# Designing a minibinder for yeast LSM1

An arginine lies among tyrosines and hydrophobic side chains on the sheet of our target, the Sm domain of LSM1, a subunit of the Saccharomyces cerevisiae LSM1-LSM7 complex.

Target sequence: TTTAAIVSSVDRKIFVLLRDGRMLFGVLRTFDQYANLILQDCVERIYFSEENKYAEEDRGIFMIRGENVVMLGEVDID

Starting 78-residue minibinder: PEERIIEVNGIRFLVTRTELSPNLVRYDIIMNPKGGRFRARVYAFTETNAEQILRDFLRMVSPTVKRIVKAAEEEAAQ

Predicted starting complex, target first:
């Protein structure tokens, strides 16, 4: 289920892709059955694809409506 | 689970797709250049367009992955 998939990410740094294309990173603190999320230390990453670069904006504690969530997950880069 | 290679922006990702429910797909993604790695586990919340969403995600992260590949190539050259 959606709940089972998300529960393993609680208290972990995740990214969230929204329907409007915004990409957010933050620590997942809570979620509900509709995938409404609360992220801590949230930053929005804004990609400039033509220039192969991005900028980040701090959002602090950020609530995401589940209806806007298209994808979420964890990324690990070594 | 279905495993395949997806290439985006010249980068070859090993992608394992697991359908968790009709509206939930999990992708496990690996790219392992020498001296580094990129891994992700992402959940797509869509009924019809999970692969397009995955490809959009891979496109969005590809600048970061390219930096990993470049760093790994420089390390291997030394």
């Amino acid at each position: 289920t959606t709940t089972a998939a998300i529960v393993s990410s609680v208290d972990r740094k995740i990214f969230v892709l929204l329907r409007d294309g915004r990409m957010l990173f933050g620590v997942l603190r809570t979620f509900d059955q509709y995938a409404n999320l609360i992220l801590q230390d949230c930053v929005e990453r804004i990609y400039f694809s033509e220039e192969n670069k991005y900028a980040e904006e701090d959002r602090g504690i950020f609530m995401i409506r589940g209806e806007n969530v298209v994808m979420l997950g964890e990324v690990d880069i070594d | 689970p279905e495993e395949r290679i997806i290439e985006v922006n010249g980068i070859r990702f090993l992608v394992t797709r697991t359908e968790l429910s009709p509206n939930l797909v999990r992708y496990d993604i690996i790219m392992n250049p020498k001296g580094g790695r990129f891994r992700a586990r992402v959940y797509a919340f869509t009924e019809t367009n999970a692969e397009q969403i995955l490809r959009d995600f891979l496109r969005m992260v590809s600048p970061t992955v390219k930096r990993i590949v470049k760093a790994a190539e420089e390390e291997a050259a030394q």

The binder's fourth strand pairs with the target's backbone from V70 to D78, while its first helix lies across the sheet. All structures and binding changes here are computed, and none has been checked by experiment. Each design is compared with its parent, the best design up to that point.

1. What does T64D do in the binder's helix, where threonine only grazes target Y54 and I77? Computed binding goes up sharply, and this design becomes the parent. The aspartate forms a salt bridge with target R45, hydrogen-bonds to Y54 and rests against Y54 and I77. Pairing a carboxylate with a positive charge and a hydroxyl probably explains the gain.

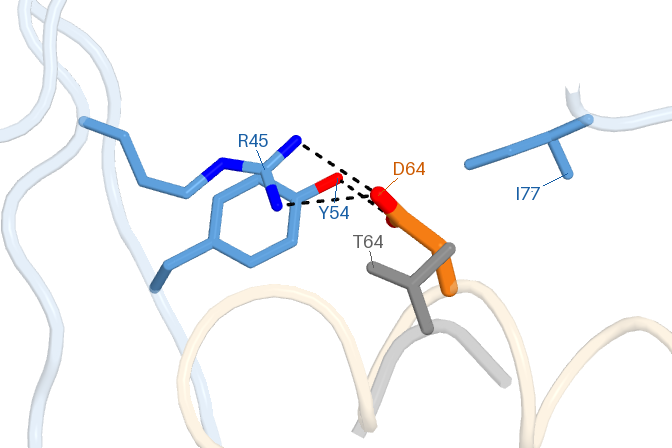
T64D with target R45, Y54 and I77, showing the old side chain in gray, the new in orange and target residues in blue. The close-ups each come from a single predicted structure, whose polar contacts are dashed; the text follows the consensus of the predictions, so the two can differ.

2. Does D64I suit the same spot, where aspartate engages target R45, Y54 and I77? Predicted affinity falls steeply, so D64 stays. Isoleucine touches target R45, Y47 and Y54, but nonpolar contact apparently cannot replace the salt bridge and hydrogen bond.

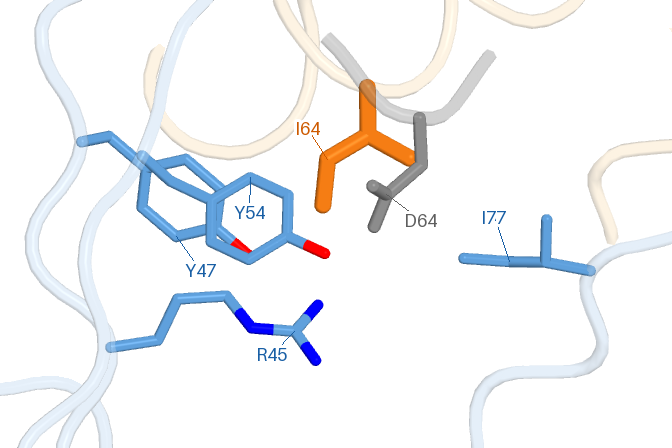
D64I with target R45, Y47, Y54 and I77.

3. What follows from N9E and R37K, when the loop asparagine hydrogen-bonds to target Y47 and N52 and the strand arginine pairs with target D78 through its backbone? The pair is predicted to be strongly deleterious and is dropped. Lysine keeps the backbone bond, whereas glutamate finds no lasting partner. N9E is the likelier cause, though this design does not isolate it.

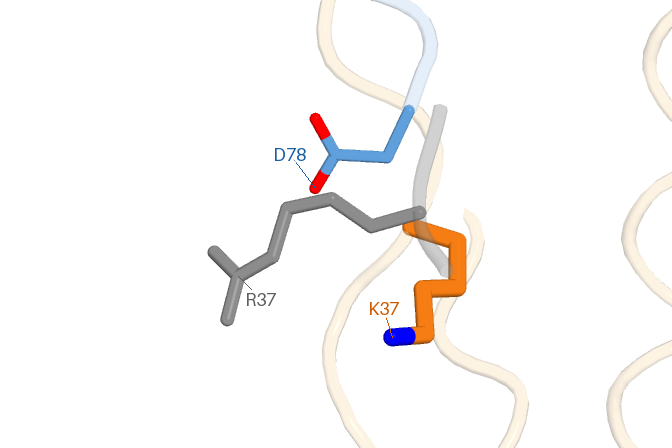
R37K with target D78.

4. Do T18E and E19P matter in the binder's second strand, where neither original residue has a stable target contact? Predicted binding is essentially unchanged, and the parent stands. The new residues also stay off the interface, which probably accounts for the tolerance.

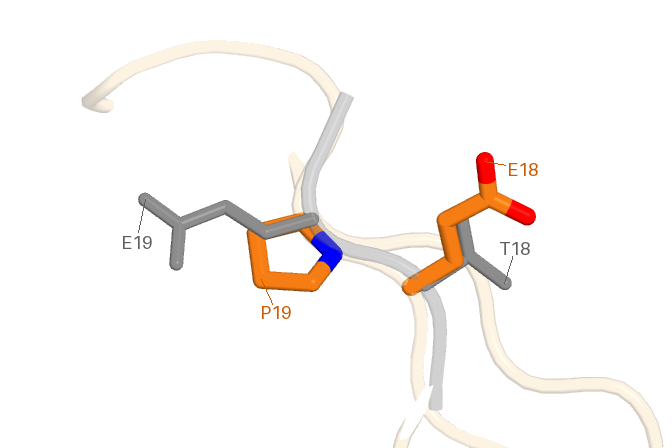
T18E and E19P, with no target residue near enough to draw.

5. How does F57S fare, replacing a helix phenylalanine that lies against target F15, M23, M71 and V75? Computed binding goes down a long way, and F57 is retained. Of those four partners, serine reaches only F15, probably leaving the hydrophobic patch poorly covered.

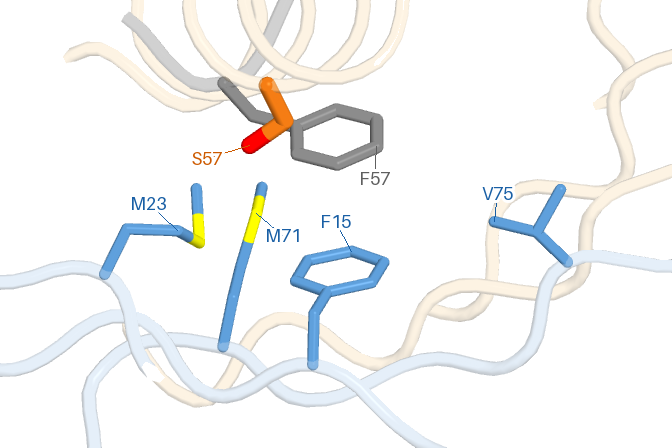
F57S with target F15, M23, M71 and V75.

6. What about I53H and I68A in the helix, where the first isoleucine contacts target V70 and M71 and the second contacts I77? Together they are predicted to be beneficial, and both enter the parent. Histidine keeps the old partners and adds target L17, while alanine scarcely reaches I77. The added contact might help, but neither substitution can be credited alone.

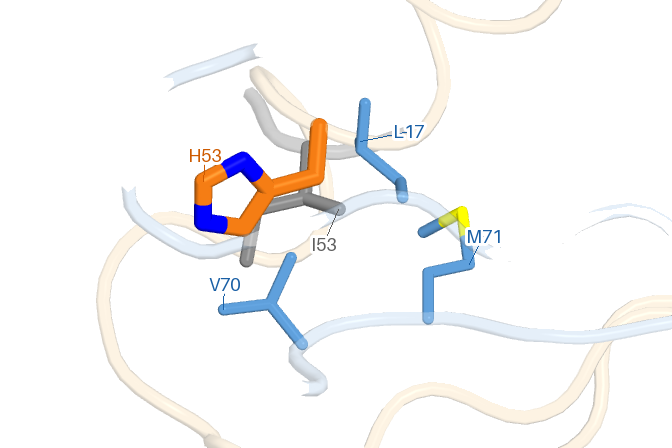
I53H with target L17, V70 and M71.

7. What happens with S62L, at a helix serine that hydrogen-bonds to target N52? Predicted binding is slightly reduced, so serine stays. Leucine merely brushes target E51, and binder N9 loses its bonds to target Y47 and N52. The small cost may reflect this disrupted polar network.

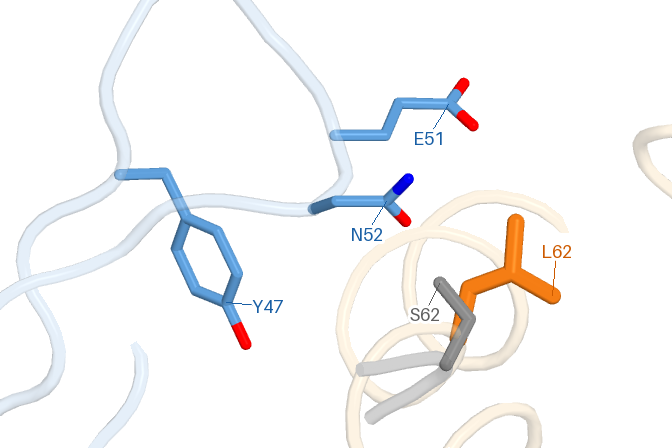
S62L with target Y47, E51 and N52.

8. How do R39P and H53F behave, given that the arginine's backbone pairs with target D76 and the histidine touches target L17, V70 and M71? They are predicted to be very harmful and are set aside. Phenylalanine keeps V70 and M71, and proline retains a backbone bond to D76, but binder R37 loses its backbone bond to target D78. Proline lacks an amide hydrogen and may distort the strand pairing, although H53F could contribute.

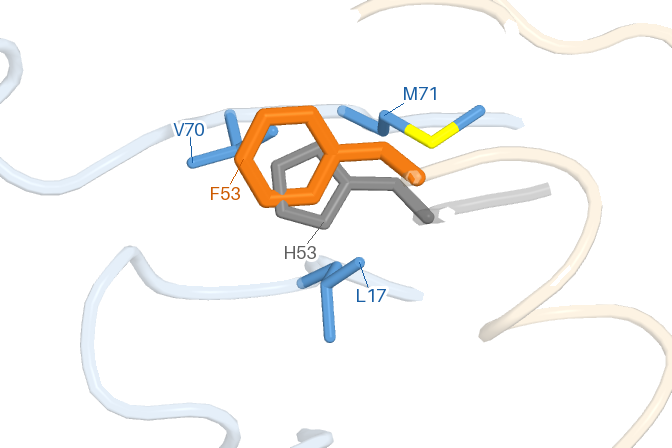
H53F with target L17, V70 and M71.

9. What comes of P63R and D64T, where proline nestles against target Y47, N52 and Y54 and aspartate bonds to R45 and Y54? Predicted affinity falls markedly, leaving the parent in place. The new arginine touches only target Y47, and threonine hydrogen-bonds to R45 and Y47. Losing the salt bridge and losing proline's snug fit may both matter.

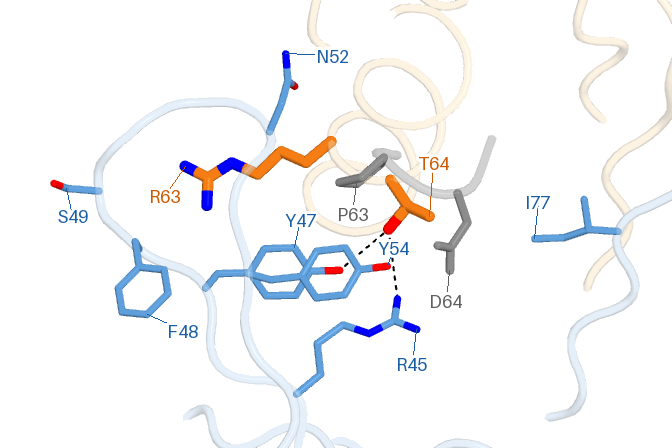
P63R and D64T with target R45, Y47, F48, S49, N52, Y54 and I77.

10. What is the effect of F45V and R59L, when the loop phenylalanine contacts target T2, V69 and L72 and the helix arginine leans on Y47? The combination is predicted to be neutral and is not adopted. Valine touches target T2, V69 and V70 and preserves this position's backbone bond to V70, while leucine still meets Y47. Enough contact seems to survive at both sites.

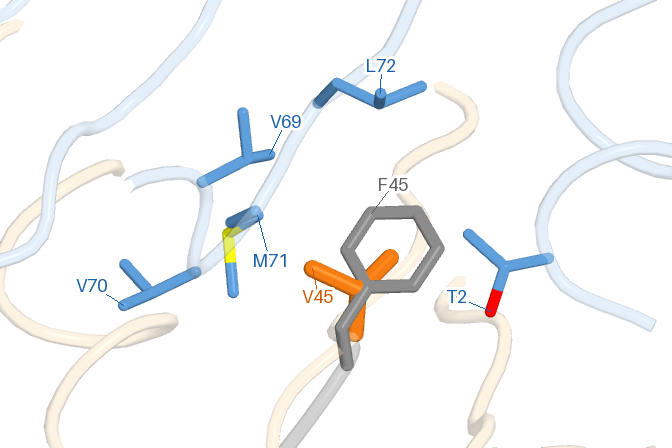
F45V with target T2, V69, V70, M71 and L72.

11. Where do H53E and D64T lead, with histidine against target L17, V70 and M71 and aspartate bonded to R45 and Y54? Predicted binding is greatly reduced, and neither is kept. Glutamate touches only target V70, and threonine only I77. The missing carboxylate at binder position 64 is again a likely cause.

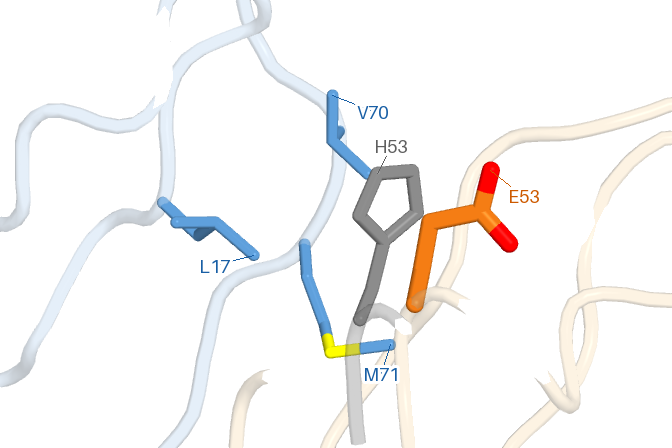
H53E with target L17, V70 and M71.

12. What if H53E comes with R37K instead, replacing the same histidine and an arginine that touches and hydrogen-bonds to target D78? This pair is predicted to be harmless but offers no gain, so the parent remains. Glutamate contacts target V70 and M71, and lysine holds the backbone bond. That tolerance points toward D64T as the main problem in design 11, and toward N9E in design 3.

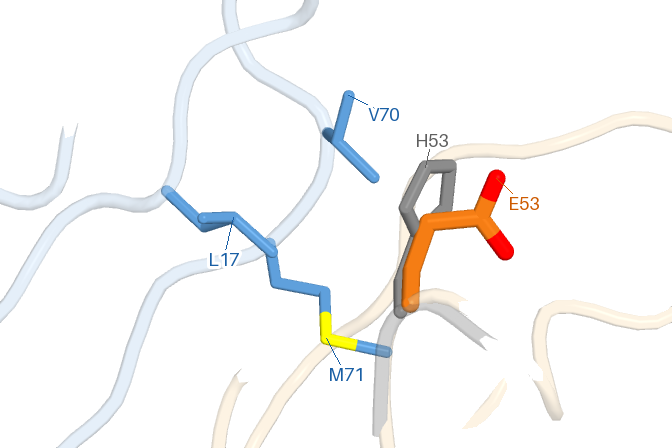
H53E with target L17, V70 and M71.

13. Do R41K and K66S make a difference, where the arginine's backbone pairs with target E74 and the lysine skims target N52? Computed binding holds about level, and the parent is kept. The new lysine makes the same backbone bond, and serine has no persistent contact. Neither original side chain appears to contribute much.

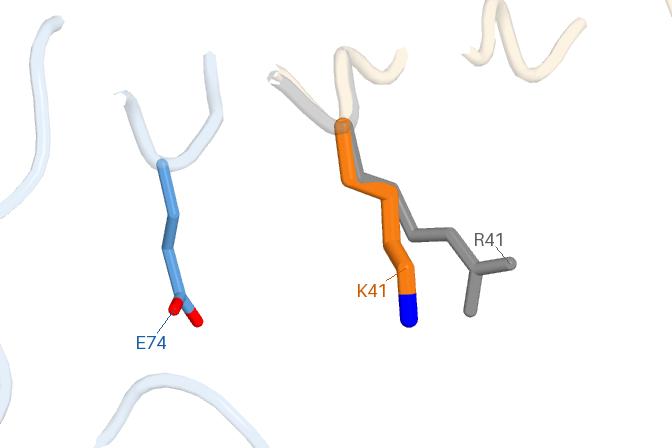
R41K with target E74.

14. How do R37V and V61I fare, given that the arginine bonds to target D78 and the helix valine hardly reaches target F25 and R45? Predicted affinity rises slightly, and both are carried forward. Binder V37 keeps the backbone bond, while I61 settles against target F25 and I77. Fuller hydrophobic packing and valine's preference for strands are both plausible reasons.

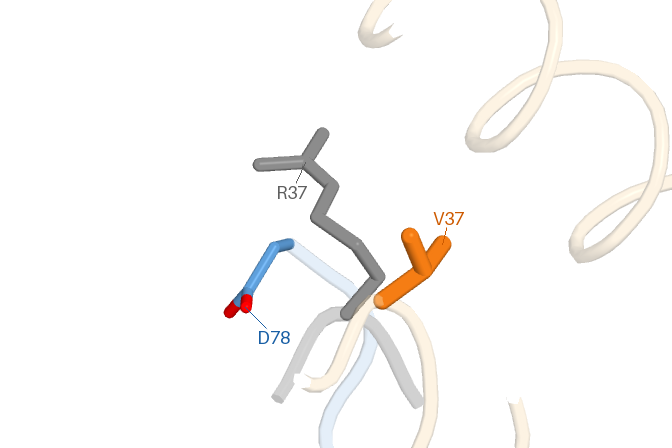
R37V with target D78.

The best design overall is design 14, which carries R37V, I53H, V61I, T64D and I68A. Its predicted binding is greatly improved over the start, and its interface is modelled with confidence.

Final sequence: PEERIIEVNGIRFLVTRTELSPNLVRYDIIMNPKGGVFRARVYAFTETNAEQHLRDFLRMISPDVKRAVKAAEEEAAQ

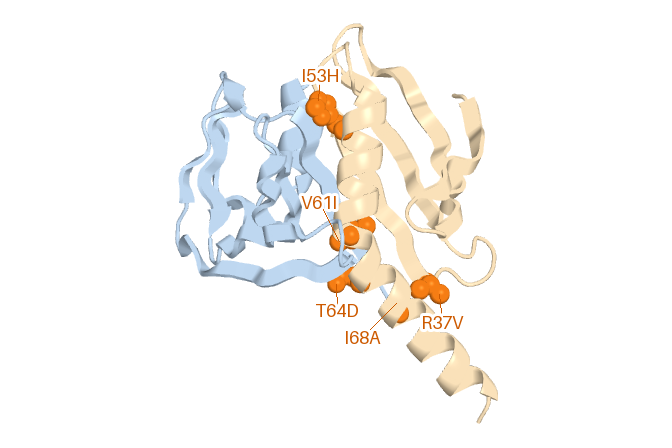
The whole final complex, with the target in pale blue, the binder in pale orange and side chains that differ from the start as orange spheres.

For this target, the predictions favor a binder strand and adjoining loop whose positions 37, 39, 41, 43 and 45 pair with the backbone of target D78, D76, E74, L72 and V70. Side chains at 37, 41 and 45 can vary somewhat, but proline within that strand looks risky.

On the binder's helix, they favor a large hydrophobic residue such as F57 over target F15 and V75, and aspartate at 64 facing target R45 and Y54. Isoleucine at 61 may add packing, while 53 appears more permissive. Binder N9, S62 and P63 seem worth keeping for their hydrogen bonds or close fit around target Y47 and N52. The clearest things to avoid are a small polar residue at 57 and an uncharged one at 64.